Designing an antibody against a DUF4258 protein

The target is a DUF4258 domain-containing protein from the Terrabacteria group, possibly just one domain of it.

Target sequence: MYYDRLVLSARFLRDIVSADFTPQDSRDILQALRVLDGQDDTPFVAVHRLEGDRTGAFAAEVSPTVRVTFEHLDGGQLQMLTCEKLA

The binder is an antibody Fv, with its heavy and light chains each numbered sequentially.

Starting design: VH: EVQLLESGGDLIQPGGSLRLSCAASGVTDDDYSMSWVRQAPGKGLEWVSIITNRGKTYYADSVKGRFTISRDNSKNTLYLQMHSLRAEDTAVYYCARSNIGTGDDVWGKGTTVTVSS VL: DIVMTQSPSFLSASVGDRVTITCRASQGVNRNLAWYQQKPGKAPKLLIQAASALQSGVPSRFSGSGSGTEFTLTISSLQPEDFATYYCQQTYLPPSTFGQGTKVEIK

Here is the predicted structure of the unmutated complex.
């Protein structure tokens, strides 16, 4: 998958290949990445700043059970940090 | 701190045209979406339009074809061009700002549009 | 369009009460749900985004929960300054529709 805006970290890539994700989770993750990258506009992805002293980090709520995290880079890119299955 | 100030609300006859402006101050970047939300007297909030940080525009069905949202980043200003105004367009019009896919965290004070014969 | 329905439309409660407002979406909106407070004559104020993320400066007695089609806003101990109308908004698909509002009065 080609991305203009997203930079995928090694941790993020390891998270994506986790056996915990269902095929539907994988489709949801890929669609959210397309929206965050700017390839698609909708559905909008809910984004919020992470709490605590982790300045610059954000969460994107991909689905009720999947969350990704990222940070902003200079030049408008996003570094994707983690991809997590929520309970 | 980002602040928003709307202007351009007026009393106008049905069928008329009006352009609302929203001046933004304290802006540190342009990586945000801007929207118009209106509230008729004594009624709830009604979403009108959004322009995303990438320039894509969306409209409520009730205003499609009549209203145009635009922004001028060099002036930090959002616009709503309204044509073919109707009595049901009477409302306080708020401009608002949001991050990607989120609720509006900054709101202006509103500008009043009254459409009456 | 996604229809957002709030319940109740009106409630009256005493200072100190636990208040719960419910918002139902006509189709799934994941966690793309915001809550606003609006006092008479003022612009709305964002309280919660992404269903449960509390905005900076909002008192911790406010909390949000839910995903998909069912969401709640809870005020754990109602205060006199919480007299207002509360709106939910889905931020999943345009038009980003609002609920009809819940007016909260304090006795």
């Amino acid at each position: 998958m080609y991305y203009d805006r997203l930079v995928l970290s090694a941790r993020f890539l390891r998270d994506i290949v986790s056996a915990d994700f269902t095929p539907q989770d994988s489709r949801d993750i890929l669609q959210a990445l397309r929206v965050l990258d700017g390839q698609d506009d909708t559905p909008f992805v809910a984004v919020h700043r992470l709490e605590g002293d982790r300045t610059g980090a954000f969460a994107a709520e991909v689905s009720p059970t999947v969350r990704v995290t990222f940070e902003h880079l200079d030049g408008g890119q996003l570094q994707m940090l983690t991809c997590e299955k929520l309970a | 701190e980002v602040q928003l100030l709307e202007s351009g609300g007026d009393l106008i006859q049905p069928g008329g045209s009006l352009r609302l402006s929203c001046a933004a101050s304290g802006v540190t970047d342009d990586d945000y979406s801007m929207s118009w939300v209106r509230q008729a007297p004594g009624k709830g909030l009604e979403w009108v339009s959004i322009i995303t940080n990438r320039g894509k525009t969306y409209y409520a069905d009730s205003v499609k074809g009549r209203f145009t949202i635009s922004r001028d980043n060099s002036k930090n200003t959002l616009y709503l061009q309204m044509h073919s105004l109707r009595a049901e367009d009477t409302a306080v019009y708020y401009c608002a700002r949001s991050n990607i896919g989120t609720g509006d965290d900054v709101w202006g004070k509103g500008t009043t549009v009254t459409v009456s014969s | 369009d996604i229809v957002m329905t709030q319940s109740p439309s009106f409630l009256s409660a005493s200072v100190g009460d636990r208040v719960t407002i419910t918002c139902r979406a006509s189709q799934g909106v994941n966690r793309n749900l915001a809550w606003y407070q609006q006092k008479p004559g003022k612009a709305p104020k964002l309280l919660i985004q992404a269903a449960s993320a509390l905005q900076s400066g909002v008192p911790s007695r406010f909390s949000g929960s839910g995903s998909g089609t069912e969401f709640t806003l809870t005020i754990s101990s109602l205060q006199p300054e919480d007299f207002a109308t509360y709106y939910c908004q889905q931020t999943y698909l345009p038009p980003s529709t609002f609920g009809q509002g819940t007016k909260v009065e304090i006795k």

The site centres on a target loop where acidic Asp41 precedes Thr42, Pro43 and aromatic Phe44. The starting heavy chain also meets target Arg5 and Val47, while the light chain reaches His48 and the stretch from Glu61 to Pro64. Below, binder residues are marked heavy or light, and their contact partners belong to the target. All structures and changes in binding come from computation, not experiment.

Mutant 1. Heavy Arg54 forms a salt bridge with Asp41, touches Gly38 and lies near Arg5, while heavy Tyr58 hydrogen-bonds to Asp41 and touches Thr42. Light Arg31 pairs with Glu61, and light Gln49 rests against His48. What follows from changing heavy Arg54 to Gln, heavy Tyr58 to Lys, light Arg31 to Leu and light Gln49 to Tyr? Result: The mutant ranks far worse than the start, which remains the current lead. It cannot be placed reliably on the target. Removing positive partners for acidic residues may contribute, but no substitution can be singled out.

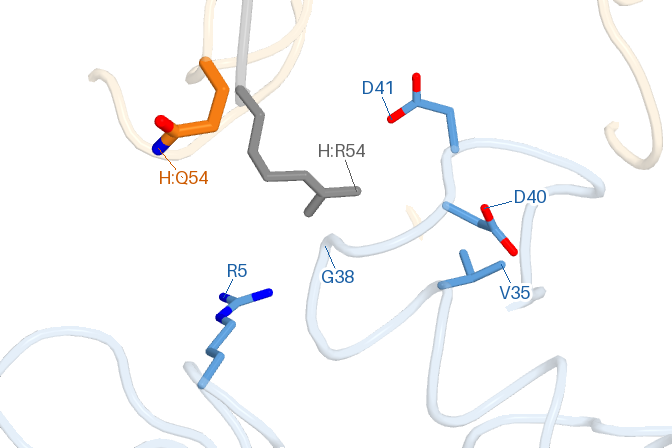
Heavy Arg54 (old side chain, gray) to Gln (new, orange) is overlaid on the earlier pose, with target Arg5, Val35, Gly38, Asp40 and Asp41 in blue. Each close-up shows one of several predicted models, with close polar atoms joined by dashes; the text counts only contacts that most of the models share.

Mutant 2. Heavy Lys56 lies against Asp41 in a salt bridge. Does changing heavy Lys56 to Arg matter? Result: The ranking hardly moves, so lysine stays. Arginine keeps the bridge and heavy Tyr58 gains packing against Asp41, but heavy Arg54 loses its bridge there. Either positive side chain seems to serve.

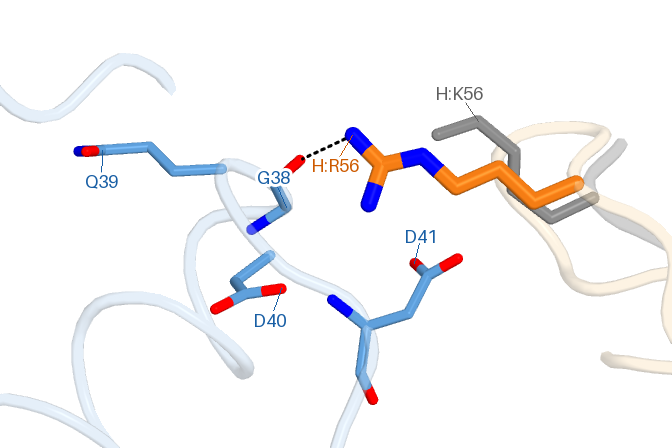
Heavy Lys56 to Arg is shown beside target Gly38 through Asp41.

Mutant 3. Heavy Ile100 grazes Arg5, Val45 and Val47, and light Thr91 grazes Phe44. How do heavy Ile100 to Val and light Thr91 to Asn fare together? Result: This is a better predicted binder and becomes the current lead. Both new residues make only marginal contact. Heavy Tyr58 now lies against Phe44, while heavy Arg54 loses its Asp41 bridge, so the benefit may be indirect.

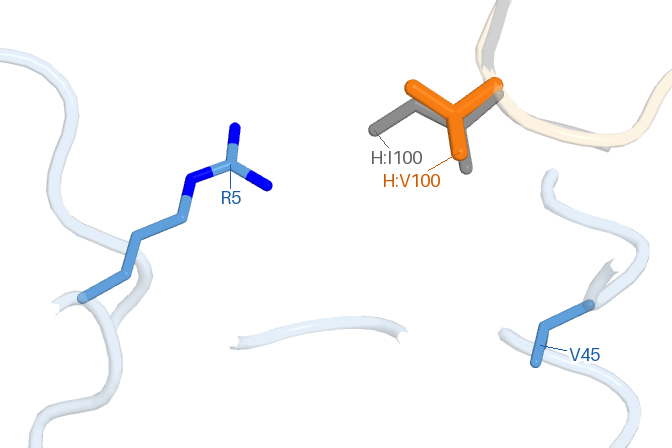
Heavy Ile100 to Val is shown near target Arg5 and Val45.

Mutant 4. Light Asn30 hydrogen-bonds to the backbone of Glu61 and Val62 and touches Ser63. What does light Asn30 to Leu do? Result: It is predicted to diminish binding sharply and is dropped. No dependable pose emerges. Leucine is similar in size, but its side chain cannot hydrogen-bond, which probably leaves the target backbone unsatisfied.

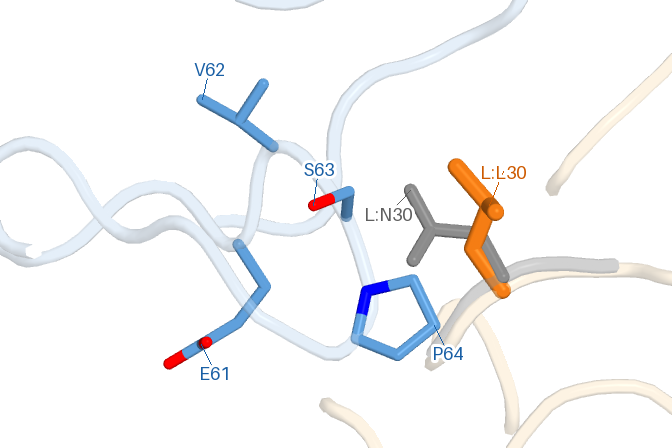
Light Asn30 to Leu is shown with target Glu61 through Pro64.

Mutant 5. Heavy Tyr58 hydrogen-bonds to Asp41 and contacts Phe44, while heavy Thr102 sits against Ala46 and Val47. What comes of heavy Tyr58 to Arg with heavy Thr102 to Ser? Result: The pair underperforms badly in silico and is discarded. Arginine forms a salt bridge with Asp41 but leaves Phe44, and serine only brushes Val47. The new charge pair apparently cannot repay the lost packing.

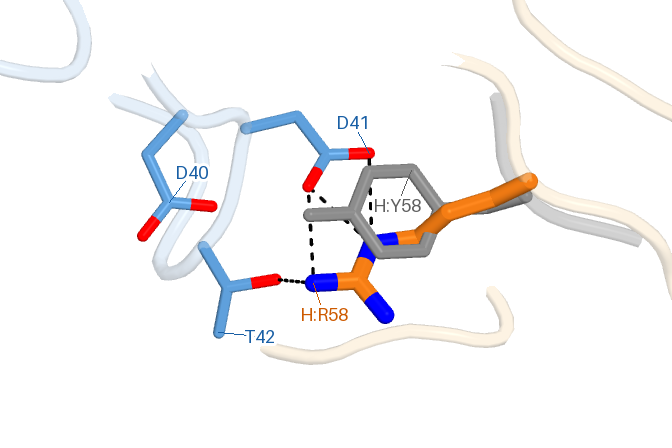
Heavy Tyr58 to Arg is shown near target Asp40, Asp41 and Thr42, with the old binder overlaid on the new pose.

Mutant 6. Heavy Asn53 and Arg54 lie near Arg5, heavy Ser98 has no lasting target contact, and light Arg31 pairs with Glu61. What if we change heavy Asn53 to Arg, heavy Arg54 to Lys, heavy Ser98 to Val and light Arg31 to Lys? Result: The set is expected to enhance affinity, and all four carry forward. Heavy Arg53 hydrogen-bonds to the Leu36 backbone despite lying against positive Arg5, heavy Lys54 touches Gly38, and heavy Val98 stays out of contact. Light Lys31 keeps the Glu61 bridge and reaches Pro64. In the third heavy loop, heavy Gly101 gains a backbone hydrogen bond to His72, heavy Asp104 pairs with Arg49, and heavy Thr102 trades Ala46 and Val47 for Phe58. This wider reach may explain the gain, although heavy Tyr58 leaves Phe44.

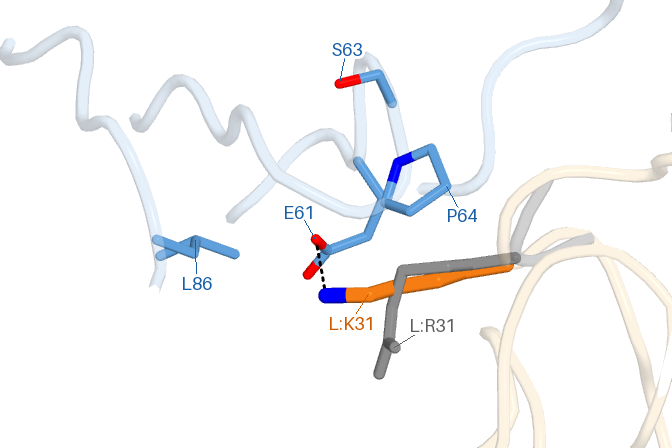
Light Arg31 to Lys is shown with target Glu61, Ser63, Pro64 and Leu86.

Mutant 7. Light Tyr92 rests on Pro43, and its backbone hydrogen-bonds to that of Phe44. How does light Tyr92 to Glu compare? Result: It is a far poorer predicted binder, so tyrosine stays. The pose is uncertain, but aromatic rings stack well on proline, and glutamate probably sacrifices that while bringing negative charge toward an acidic loop.

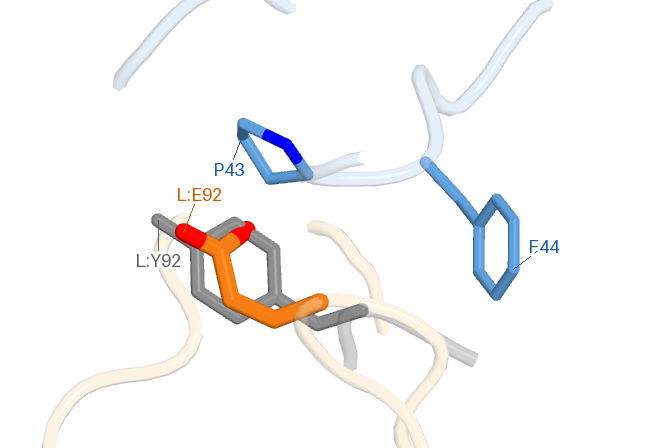
Light Tyr92 to Glu is shown beside target Pro43 and Phe44.

Mutant 8. Light Asn30 still bonds to the Glu61 and Val62 backbone, and light Pro94 contacts Thr42 and Phe44. What about light Asn30 to Met with light Pro94 to Tyr? Result: This mutant ranks far worse and is set aside. Tyrosine keeps proline's contacts and adds Asp41, while methionine touches Ser63 without the hydrogen bonds. As in mutant 4, losing the amide is the likely cost, though tyrosine may share the blame.

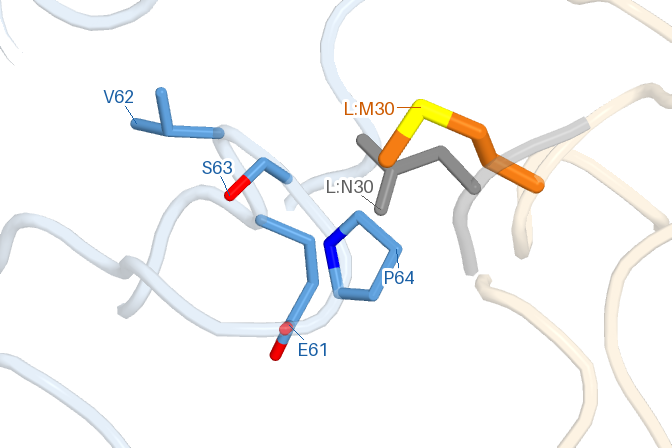
Light Asn30 to Met is shown with target Glu61 through Pro64.

Mutant 9. Heavy Asp105 makes no persistent contact with the target. What is the effect of heavy Asp105 to Val? Result: It is predicted to boost binding and joins the current lead. Valine also stays off the target. Heavy Thr52 gains a hydrogen bond to Asp41 and heavy Arg53 one to the Val35 backbone, while heavy Lys56 loses packing against Asp41 and light Asn30 its Glu61 bond. Direct contacts do not explain the gain, which may reflect altered loop shape or charge.

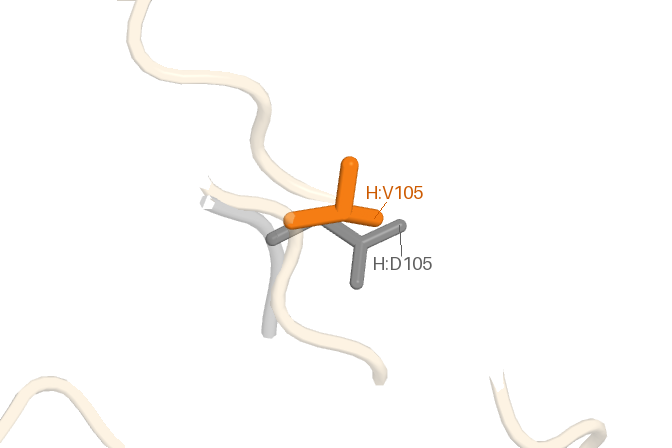
Heavy Asp105 to Val is shown with no target residue close enough to draw.

Mutant 10. Heavy Gly101 hydrogen-bonds through its backbone to His72. What happens on changing heavy Gly101 to Thr? Result: The mutant outperforms the current lead in silico and replaces it. The His72 bond persists, heavy Arg53 gains an Asp41 salt bridge and a bond to the Asp40 backbone, and heavy Lys54 meets Gln39. A branched residue may stiffen its loop and help seat the heavy chain.

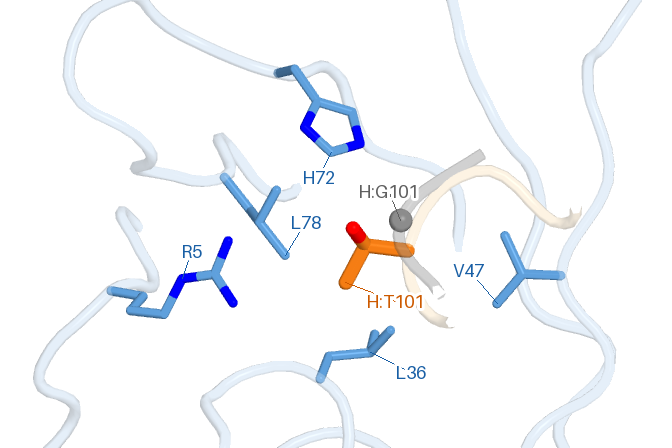
Heavy Gly101 to Thr is shown among target Arg5, Leu36, Val47, His72 and Leu78.

Mutant 11. Heavy Thr101 now holds that backbone bond to His72. How does heavy Thr101 to Val fare? Result: Predicted binding is about the same, and threonine stays. Valine keeps the bond and nestles against His72 and Leu78, while heavy Thr102 loses its His72 contact. Branched shape seems to matter more than the hydroxyl.

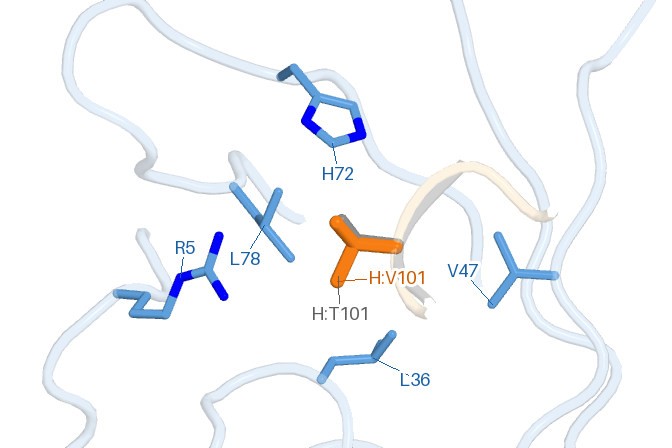
Heavy Thr101 to Val is shown among target Arg5, Leu36, Val47, His72 and Leu78.

Mutant 12. Heavy Gly103 skims Val47, and light Leu93 lies against Pro43. What do heavy Gly103 to Val and light Leu93 to Lys bring? Result: They are expected to reduce affinity greatly, and neither is kept. Valine presses against Val47 and His48, while lysine gives up Pro43 and only brushes Phe44. Heavy Thr101 and Thr102 gain contacts, but heavy Arg53 loses Asp40 and Asp41, and heavy Thr52 loses Phe44. Added bulk may lever the heavy chain off the acidic loop.

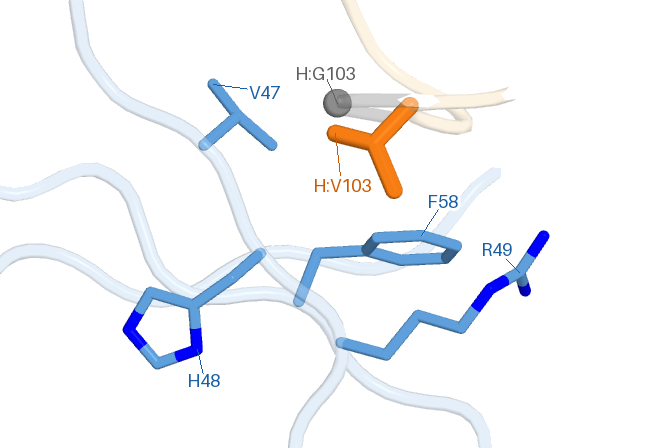
Heavy Gly103 to Val is shown with target Val47, His48, Arg49 and Phe58.

Mutant 13. Heavy Gly55 grazes Asp41, light Ala50 touches His48, and light Tyr92 and Pro94 together hold Thr42 through Phe44. What follows from heavy Gly55 to Arg, light Ala50 to Leu, light Tyr92 to Gly and light Pro94 to Lys? Result: The combination ranks far worse, leaving the current lead in place. The binder shifts position. Lysine pairs with Asp40 and Asp41 and bonds to Thr42, leucine meets Phe44, and arginine finds no stable partner. Glycine lacks the Phe44 backbone bond, and heavy Ile50 and Thr52 lose Phe44 too. New salt bridges again seem a poor exchange for the original packing.

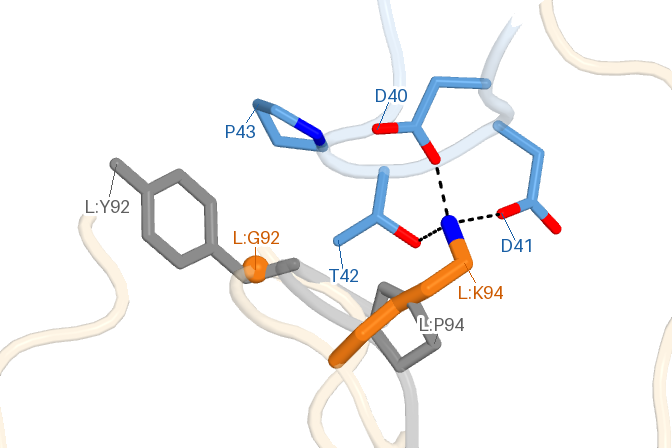
Light Pro94 to Lys and Tyr92 to Gly are shown by target Asp40 through Pro43, with the old binder overlaid on the new pose.

Mutant 14. Heavy Gly103 still only skims Val47. What does heavy Gly103 to Asp do? Result: It gives a poorer predicted binder, so glycine stays. Aspartate makes only glancing contact with Val47, His48, Arg49 and Phe58, while heavy Asp104 loses Arg49 and light Gln49 loses His48. Taken with mutant 12, this suggests that the position needs glycine's smallness or flexibility.

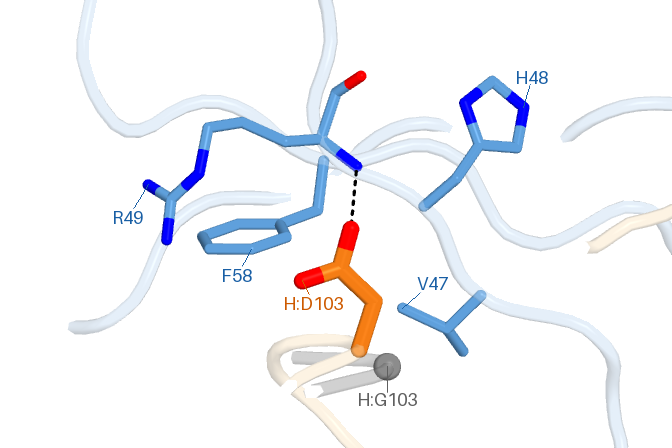
Heavy Gly103 to Asp is shown with target Val47, His48, Arg49 and Phe58.

Mutant 15. Heavy Asp104 forms a salt bridge with Arg49, and light Leu93 contacts Pro43. How do heavy Asp104 to Tyr and light Leu93 to Lys fare? Result: The mutant ranks about level with the current lead, which is retained. Tyrosine has no lasting contact and lysine merely grazes Phe44. Both original contacts appear dispensable, which points toward heavy Val103 as the main problem in mutant 12.

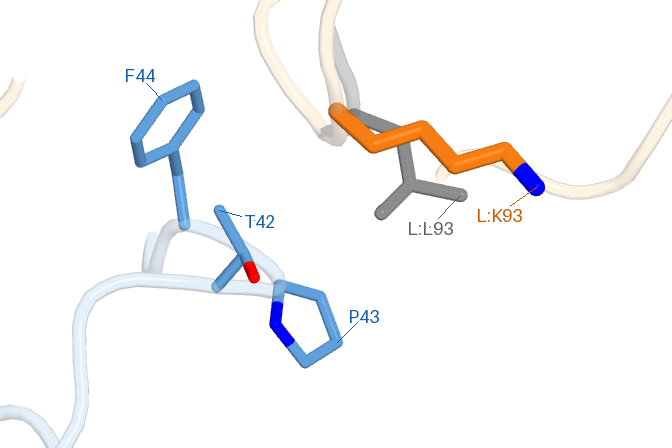
Light Leu93 to Lys is shown beside target Thr42, Pro43 and Phe44.

The best design is mutant 10, a far better predicted binder than the start, with a confidently modelled interface. It carries heavy Arg53, Lys54, Val98, Val100, Thr101 and Val105, plus light Lys31 and Asn91.

Final design: VH: EVQLLESGGDLIQPGGSLRLSCAASGVTDDDYSMSWVRQAPGKGLEWVSIITRKGKTYYADSVKGRFTISRDNSKNTLYLQMHSLRAEDTAVYYCARVNVTTGDVVWGKGTTVTVSS VL: DIVMTQSPSFLSASVGDRVTITCRASQGVNKNLAWYQQKPGKAPKLLIQAASALQSGVPSRFSGSGSGTEFTLTISSLQPEDFATYYCQQNYLPPSTFGQGTKVEIK

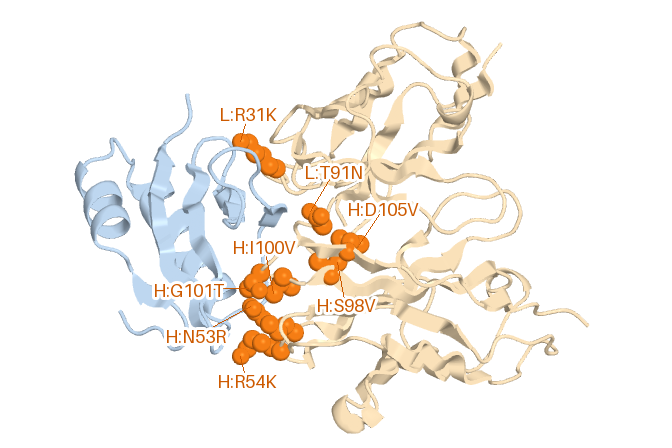
The final complex shows the target in pale blue and the binder in pale orange, with side chains that differ from the start as orange spheres.

The predictions favor a close grip on the target loop from Asp41 to Phe44. That means an aromatic ring at light 92 against Pro43, with light Pro94, heavy Ile50 and heavy Thr52 around Phe44, and positive residues at heavy 53 and 54 beside Asp40 and Asp41. Near target Glu61 and Val62, they favor a hydrogen-bonding amide at light 30 and a positive charge at light 31. In the third heavy loop, they prefer a small branched residue at 101, glycine at 103 and valine over aspartate at 105. They argue against hydrophobic replacements for light Asn30, added bulk at heavy 103, and trading aromatic packing for extra salt bridges.